Design review: a minibinder for an enterococcal PRD domain-containing protein

The target is a PRD domain-containing protein from an unclassified Enterococcus, possibly a single domain of it.

Target sequence: MQKQLKKVEMNPSNIQSDRMKATMIERLVTLYEKKYLLHRSDILKRELCAYTYYKADNHFQFPEPYLKTIRLLFNEEYLFTKEAFAEINLISECSLANHDFLRLLETVLRTNWQYSNQPENILSFIELIHSLLEIISCRLKVSTQFFESSRTSFLHHIKFLALKIQQKEIDYSTSDNDLYFFLEENHREAFSIAENIRKFITETYDFDLSNNDITYLVLHLIKSLGALTV

Starting binder sequence: MLKELKKDLEKYEKLLNRLYRIFDKINRRSLNDDDEEFKKRTRSTIIALEKKYMNFLFEYLLYELKDQKDEGDDEDEDEEDFLDEIEEE

Here is the predicted structure of the unmutated complex.
């Protein structure tokens, strides 16, 4: 079977439809930059063109449980995707399905995400964070509400930690273990959760979190639980 | 001293939250060599401030633990000798 690429090129018989799509894409790029304050609009423009002109049979399988994590961490990208999908669906004469939404979301997330010269792998990053949040929520018996409200410092730290893990960044600084042992003795539940995370990261990512990493994670946990009134 | 520790902790927490937000925005941008260097400097600054925050927080937690272990009466956070020490220094 021949590889079938939908045209990106202008077809004279479809010039009016192509102009409508081009106008929408320029509006979406402006929305992306101005309302949602997101970057890399040149790349987004190319990806939106590919998205709207190609009926790619990409069986993207963005796991639905990750949507909660995406909403927590990448809310602007999620909200942009919802608005963009609604506009694309309006000028599409066919109803788009949920997998089309997920494909657009992955496109937006990948466009707005890069760290260092590593290949883009936003799904792997989201999977890591999702796993960390699942360990925490299961142990604390809390829901997404716990992470959404006044917990933004916690979520930013989880992002920061996840980047460190993905890049295998070793902290060579000397650590004073007194706080680590103090937390182990005096905040056993939070410490146990952090140790569950240490074990998971060692087993799944072949990376050893330092005692400083554990200490700071425990501090964020006890602050989020209200055990620290600073 | 306890009130001063709490005020220092609040100041560092606000600064760290601002830096975390900046770092998050940097990770959403196109990468070039200048952006990469800025990411590294911002990350290093966050790590240094996290350590300072941990040091101050450790002092605060030790103070709280000492109060709990010495708890025979219902003493409030208004420590007279603690405040006197701060004023003298």
């Amino acid at each position: 079977m021949q590889k079938q690429l939908k045209k990106v090129e202008m077809n004279p018989s479809n010039i009016q439809s192509d102009r409508m799509k081009a106008t929408m894409i320029e509006r979406l790029v402006t929305l992306y930059e101005k309302k949602y304050l997101l970057h890399r609009s040149d790349i987004l423009k190319r990806e939106l063109c590919a998205y709207t002109y190609y009926k790619a049979d990409n069986h993207f399988q963005f796991p639905e449980p990750y949507l909660k994590t995406i909403r927590l961490l990448f809310n602007e990208e999620y909200l942009f995707t919802k608005e963009a999908f609604a506009e694309i669906n309006l000028i599409s004469e066919c109803s788009l399905a949920n997998h089309d939404f997920l494909r657009l979301l992955e496109t937006v997330l990948r466009t707005n995400w890069q760290y260092s010269n590593q290949p883009e792998n936003i799904l792997s990053f989201i999977e890591l964070i999702h796993s960390l949040l699942e360990i925490i929520s299961c142990r604390l018996k809390v829901s997404t509400q716990f992470f959404e409200s006044s917990r933004t410092s916690f979520l930013h730290h989880i992002k920061f930690l996840a980047l460190k893990i993905q890049q295998k960044e070793i902290d060579y600084s000397t650590s004073d273990n007194d706080l680590y042992f103090f937390l182990e003795e005096n905040h056993r539940e939070a410490f146990s959760i952090a140790e569950n995370i240490r074990k998971f990261i060692t087993e799944t990512y072949d990376f050893d979190l330092s005692n400083n990493d554990i200490t700071y994670l425990v501090l964020h946990l006890i602050k989020s639980l209200g055990a620290l009134t600073v | 001293m306890l009130k001063e520790l709490k005020k220092d902790l609040e100041k560092y927490e606000k600064l760290l939250n601002r830096l975390y937000r900046i770092f998050d925005k940097i990770n959403r941008r196109s990468l070039n060599d200048d952006d990469e260097e800025f990411k590294k400097r911002t990350r290093s600054t966050i790590i240094a401030l996290e350590k300072k925050y941990m040091n101050f927080l450790f002092e605060y937690l030790l103070y709280e633990l000492k109060d709990q272990k010495d708890e025979g009466d219902d003493e409030d956070e208004d420590e007279e000798d603690f405040l006197d020490e701060i004023e003298e220094e």

All structures and effects on binding described here are computed predictions, not measurements.

The first step, N27L with K39R, leaves the modelled interaction about as strong as before. In the binder's first helix, Asn27 rests against the target's Trp113, whereas leucine meets Tyr115 instead. In the second helix, position 39 lies against that same tyrosine as either lysine or arginine. The starting design remains the parent.

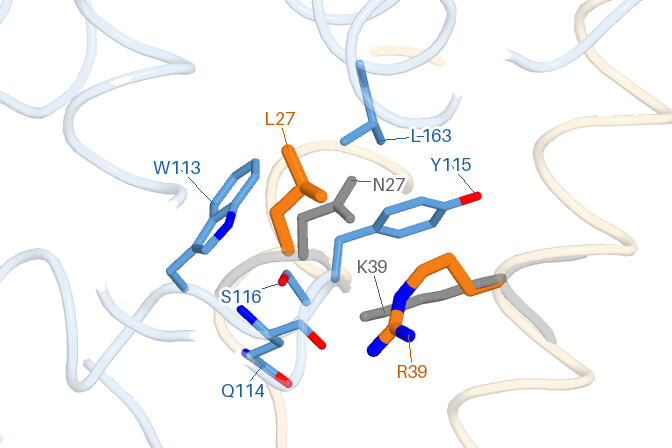
N27L and K39R near target Trp113 and Tyr115, with old side chains gray, new ones orange and target residues blue. In every panel, a dashed line is a polar contact in that particular model; the text follows the consensus of the predictions, so the two can differ.

Combining D24P, R29V, R43D and F58R is predicted to destabilize the complex severely, leaving no reliable placement of the binder. In the parent, Asp24 and Arg43 form salt bridges with the target's Lys159 and Glu169, and Phe58 lies against its Leu179 and Phe182. Proline could disrupt the first helix and aspartate could repel Glu169, but the causes cannot be separated. The parent stays.

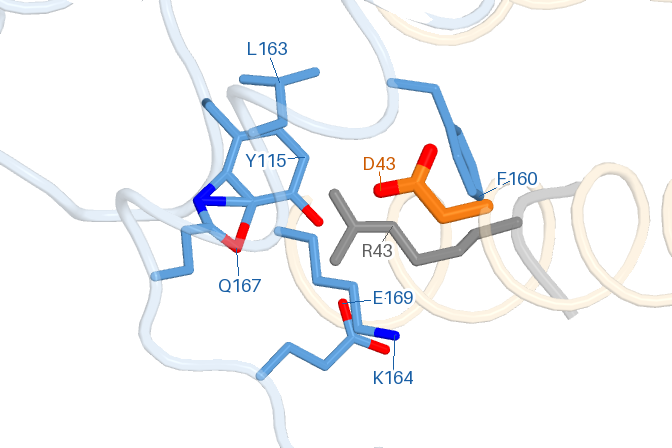
R43D near target Phe160 and Glu169, overlaid on the parent's pose.

Y20I, F23Y, E36N and L61M together are expected to reduce affinity sharply, and are dropped. The parent's Tyr20 sits against the target's His156, His157 and Phe160 and hydrogen-bonds to His157, while its Phe23 meets Phe160 and Leu163. Isoleucine has neither tyrosine's ring nor its hydroxyl, a plausible cost, though the variant's pose is too uncertain to confirm it.

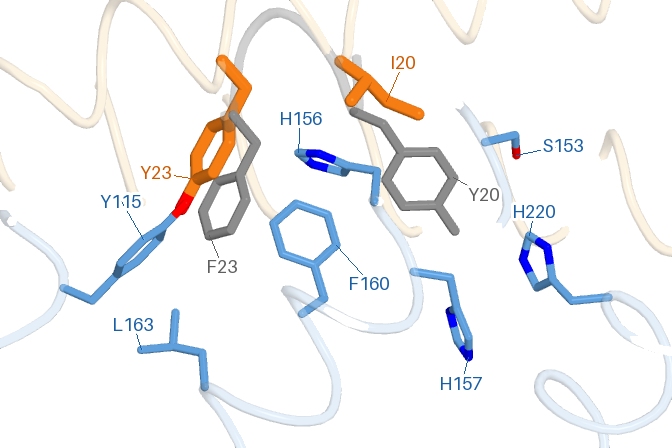
Y20I and F23Y near target His156, His157, Phe160 and Leu163.

With F23M and R43H, the modelled interaction gets much weaker. Both original binder residues touch the target's Phe160. Methionine gives up an aromatic ring, and the shorter, mostly neutral histidine is unlikely to keep the salt bridge to target Glu169. No dependable pose emerges, and neither substitution is kept.

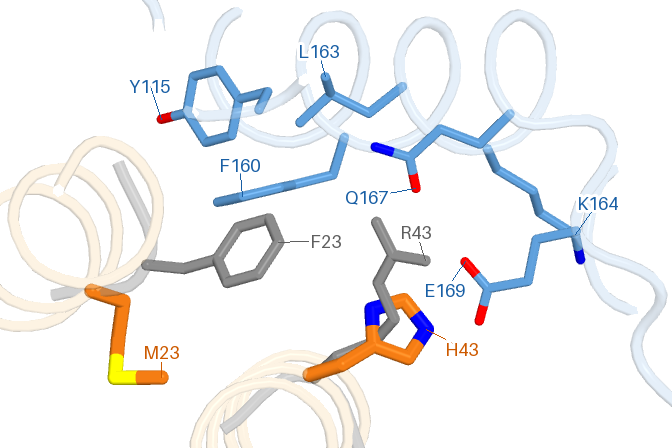
R43H and F23M near target Phe160, Leu163 and Glu169.

M54L, L57F and Y60K are predicted to destabilize the complex, so the parent stands. Along the binder's second helix, Met54 nestles among the target's Leu179, Thr215, Tyr216 and Leu219, Leu57 meets Leu219 and Leu228, and Tyr60 meets Val230. A branched leucine or bulky phenylalanine may fit this largely hydrophobic surface less well, but the variant cannot be placed with confidence.

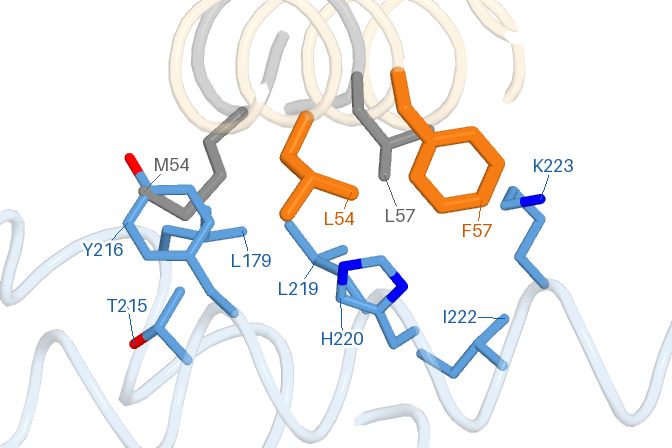
M54L and L57F near target Leu179, Tyr216 and Leu219.

The pair E64Q and L83Y makes no real difference to expected affinity and is not retained. Neither original binder residue has a lasting contact. Gln64 only grazes the target's Thr229, Tyr83 in the third helix finds no steady partner, and binder Lys6 gains a contact with target Val230 without evident benefit.

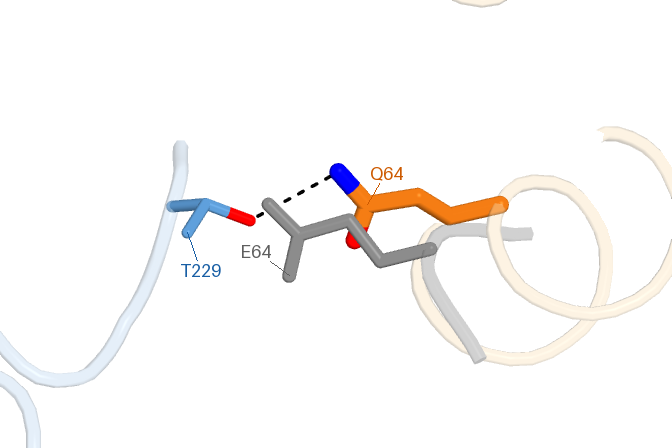
E64Q beside target Thr229.

L9E, F23Y, E50Q and E75F are predicted to stabilize the complex greatly, and this variant becomes the parent. Binder Glu9 keeps leucine's contact with the target's Val230 and adds a salt bridge to Lys223, which also gains a hydrogen bond from binder Tyr53. Tyr23 and Gln50 preserve their predecessors' contacts, with target Phe160 and Leu163 and with Tyr216 respectively, while Phe75, in a loop, makes none that last. The polar bonds around Lys223 are a likely source of the gain, although no substitution is isolated. Tyr23 is evidently tolerated here, which points suspicion for the earlier loss toward its companions.

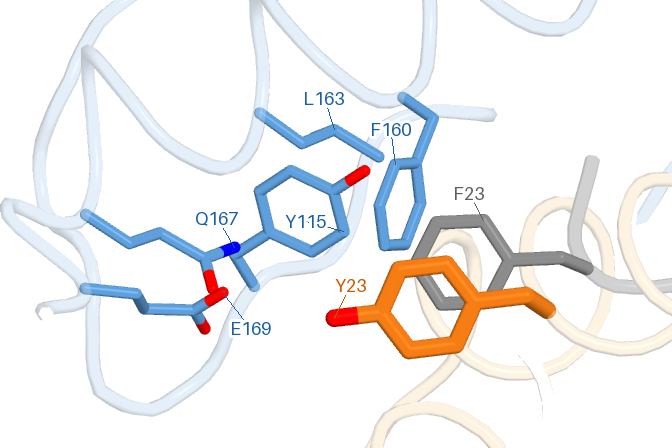
F23Y near target Phe160 and Leu163.

R28Q with Q50W is expected to reduce affinity greatly, and the new parent holds. Binder Arg28, though close to the target's like-charged Lys159, forms a salt bridge with Glu77 that neutral glutamine cannot make. Tryptophan may also crowd the spot where Gln50 meets target Tyr216. Without a trustworthy pose, both explanations are tentative.

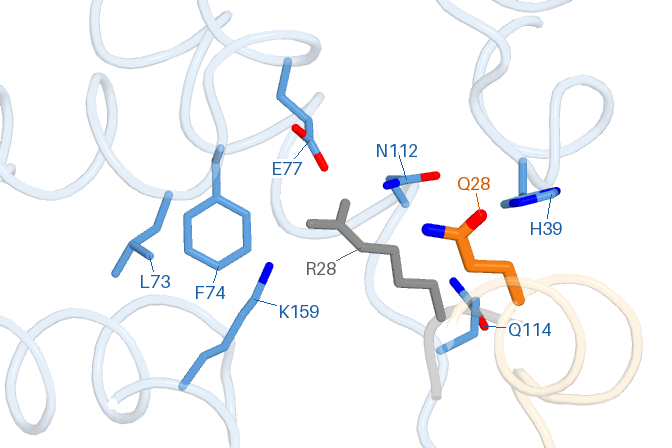
R28Q near target Glu77 and Lys159, overlaid on the parent's pose.

After E36Q and L62F, the modelled interaction is far weaker. Binder position 36 has no steady partner in either form. Leu62 sits against the target's Phe182, but phenylalanine only brushes it, and the binder's Lys6 and Glu9 lose target Val230 while Leu57 loses Leu228. The larger ring may loosen this end of the interface. Both substitutions are discarded.

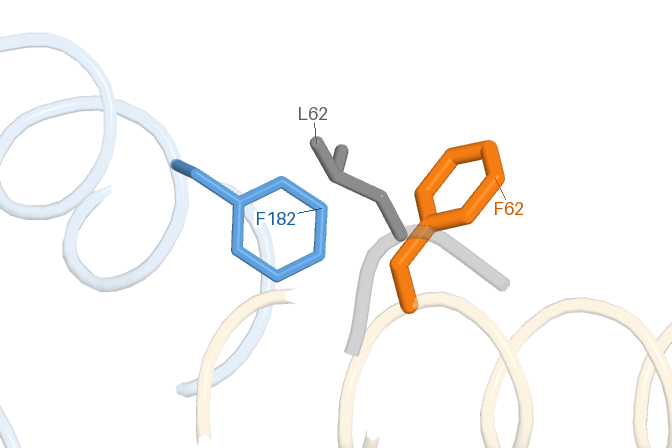
L62F beside target Phe182.

Y20F and F58L are predicted to destabilize the complex strongly and are not adopted. In the parent, Tyr20 contacts the target's His156 and Phe160, and Phe58 contacts Asp178, Leu179 and Phe182. One change removes a hydroxyl and the other a ring. The parent's contacts do not explain so large a loss, and the variant's pose is unresolved.

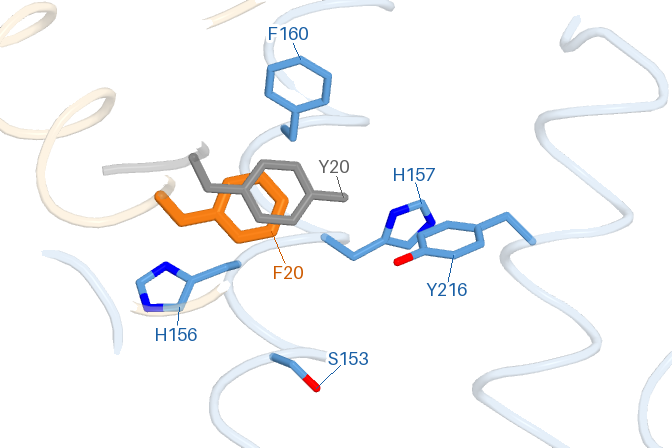
Y20F near target His156, His157 and Phe160.

The combination of L5V, Y20S and R28I is expected to lower affinity steeply, with no credible pose, so the parent continues. Binder Leu5 hardly reaches the target's Val230, making the other changes likelier causes. Serine cannot cover target His156 and Phe160 as Tyr20 does, and isoleucine cannot replace the salt bridge from Arg28 to target Glu77.

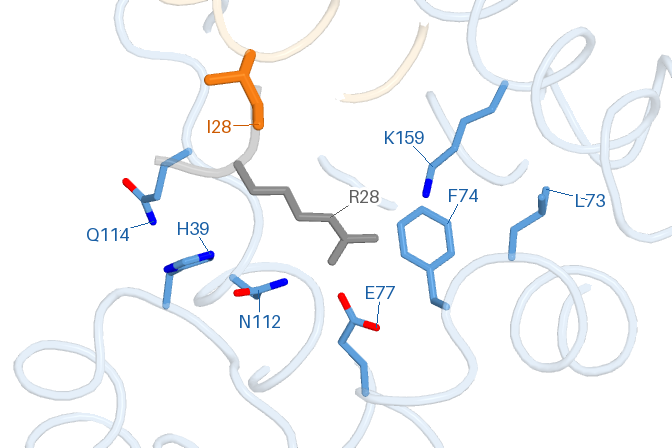
R28I near target Glu77 and Lys159, overlaid on the parent's pose.

With L16E, Y20F, R21E and Y53H, the modelled interaction becomes much weaker, and the parent is kept. The binder shifts position. Its Glu16 hydrogen-bonds to the target's Ser153 and pairs with Lys223, Phe20 leaves Phe160 for a site among Ser153, His156, His157 and His220, and Glu21 loses arginine's faint touch on His156. Binder His53 bonds to target Tyr216 instead of Lys223, and Glu9 loses its salt bridge. The new contacts apparently do not make up for the arrangement they displace.

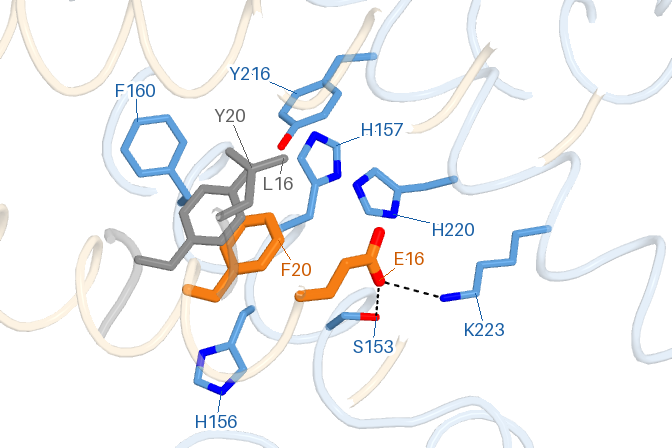
Y20F and L16E near target Ser153, His157, Phe160 and Lys223.

L5I, E9R, L16R and K39V are predicted to destabilize the complex heavily and are set aside. In the parent, Leu5, Leu16 and Lys39 only skim the target, but Glu9 pairs with its Lys223. Arginines at binder positions 9 and 16 could both repel that lysine, though no reliable pose shows this.

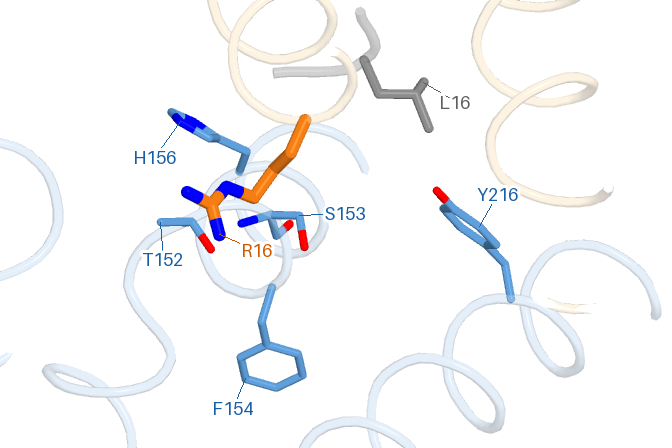
L16R near target Ser153 and Tyr216, overlaid on the parent's pose.

S30D, F58N and E64Q are expected to enhance affinity, and all pass into a new parent. In the binder's loop, Ser30 scarcely reaches the target's Gln114, whereas aspartate rests on Tyr115. Asn58 keeps only Leu179 of phenylalanine's target partners, and Gln64 has no steady contact. Elsewhere, binder Glu13, Leu16 and Tyr20 gain contacts with target Ser153, so better seating of the first helix may outweigh the lost packing. A ring at position 58 is dispensable here, although the variants with arginine or leucine there fared poorly.

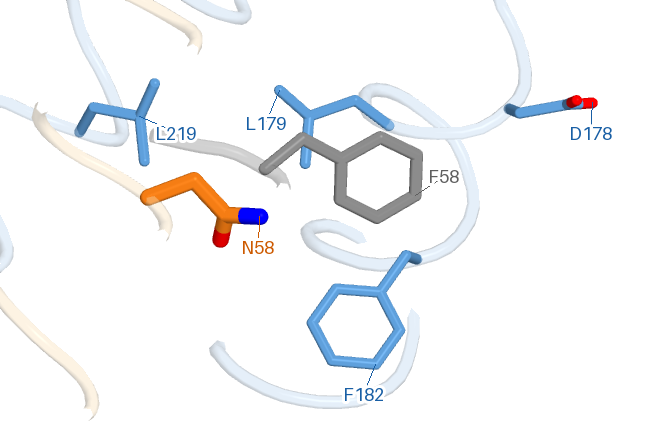
F58N near target Asp178, Leu179 and Phe182.

Adding K39R and Y60L makes the modelled interaction stronger, and this variant takes over as parent. Binder Lys39 only grazes the target's Asn117 and Gln167, but arginine's longer, forked side chain hydrogen-bonds to Gln167 and forms a salt bridge with Glu169. Position 60 has no steady contact before or after, so Arg39 is the likelier contributor. In the first step it lay on target Tyr115 with no net gain, suggesting that its value depends on the surrounding design.

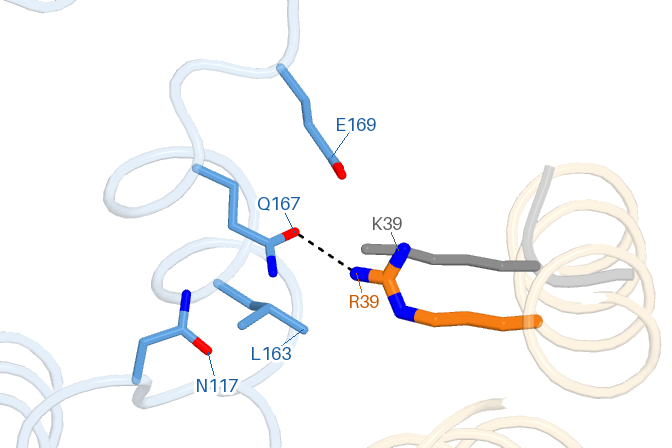
K39R near target Gln167 and Glu169.

D30I, R43E and I47M together are expected to reduce affinity drastically and are rejected. The parent's Asp30 has a backbone hydrogen bond with the target's Gln114, and Ile47 is only marginally engaged. Glutamate at binder position 43 would face target Glu169 with a like charge. The pose is uncertain, but the loss matches both earlier variants that replaced Arg43.

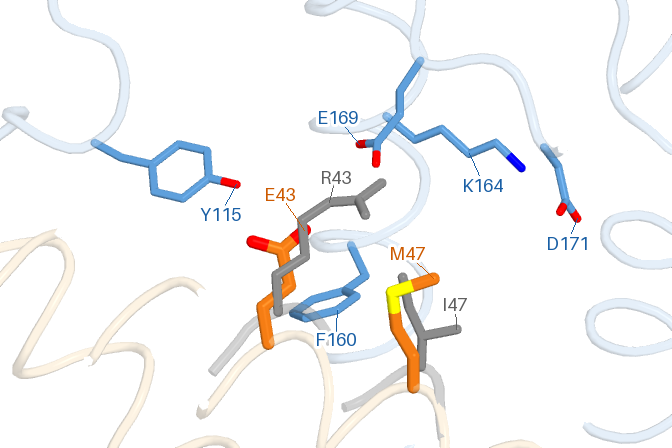
R43E and I47M near target Phe160, Glu169 and Asp171.

N17M, D30Y, I47M and Y53F are predicted to destabilize the complex markedly, leaving the parent in place. Phenylalanine lacks the hydroxyl with which binder Tyr53 bonds to the target's Lys223, and methionine may be too long where Asn17 meets target Ser153. The loop and position 47 change too, and no clear pose separates these effects.

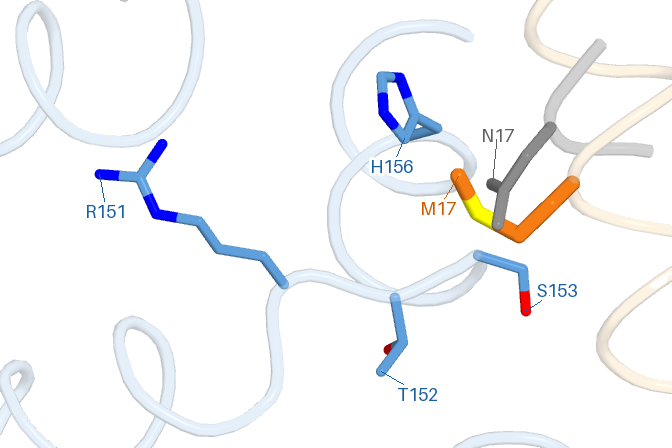
N17M near target Thr152 and Ser153.

With Y20N, Y23F and R29H, the modelled interaction weakens greatly, and none is carried forward. The variant has no convincing pose. Binder Arg29 is peripheral, and Phe23 served in the starting design, so suspicion falls on Asn20. It is probably too small to span the target's Ser153, His156, His157 and Phe160 as tyrosine does.

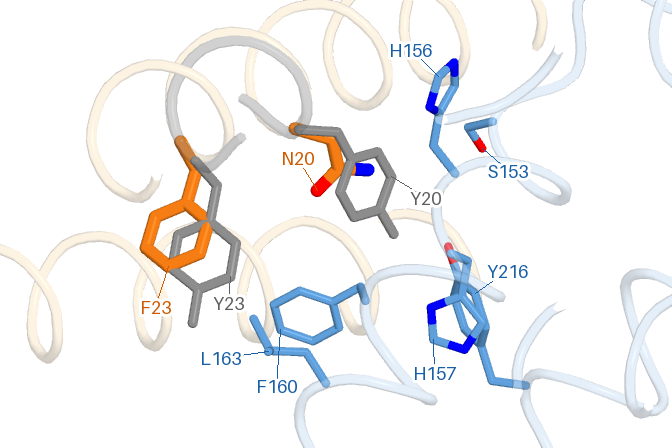
Y20N and Y23F near target His157, Phe160 and Leu163, overlaid on the parent's pose.

The best design overall is the parent reached with K39R and Y60L, which also carries L9E, F23Y, S30D, E50Q, F58N, E64Q and E75F. It has a confidently modelled interface and is predicted to form a far more stable complex than the start.

Final binder sequence: MLKELKKDEEKYEKLLNRLYRIYDKINRRDLNDDDEEFRKRTRSTIIALQKKYMNFLNELLLYQLKDQKDEGDDFDEDEEDFLDEIEEE

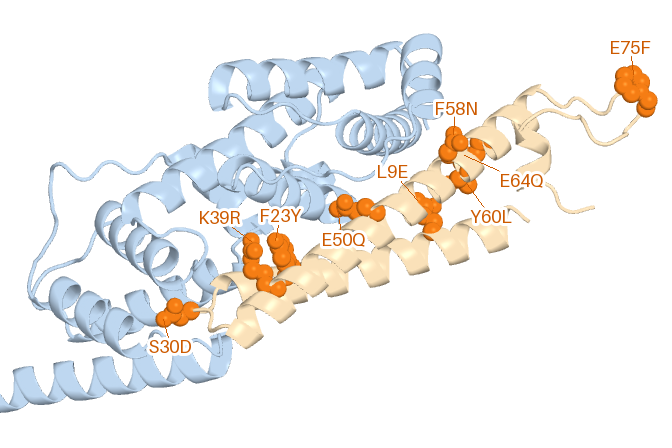
The final complex, with the target pale blue, the binder pale orange and side chains that differ from the start as orange spheres.

For this target, the predictions favor an aromatic and hydrophobic center ringed by complementary charges, although substitutions always came in groups and individual roles are inferred. The binder's Tyr20 and an aromatic residue at 23 cover the target's His156, His157, Phe160 and Leu163. Binder Met54, Leu57 and Leu61 supply aliphatic packing on the surface around target Tyr216, Leu219 and Ile222, while asparagine suffices at 58.

Around this center, the models favor binder arginines at 39 and 43 for target Glu169, Arg28 for target Glu76 and Glu77, and Asp24 for target Lys159. The target's Lys223 is well matched by the binder's Glu9, Glu13 and Tyr53 hydroxyl, and its His157 by hydrogen bonds from Tyr20 and Gln50.

The predictions argue against replacing binder Tyr20, even with phenylalanine, and against giving up Arg28, Arg43 or Tyr53, since every variant that did so fared far worse. They also discourage positive charge facing target Lys223, negative charge facing target Glu169 and, more tentatively, bulky rings at binder positions 50, 57 and 62.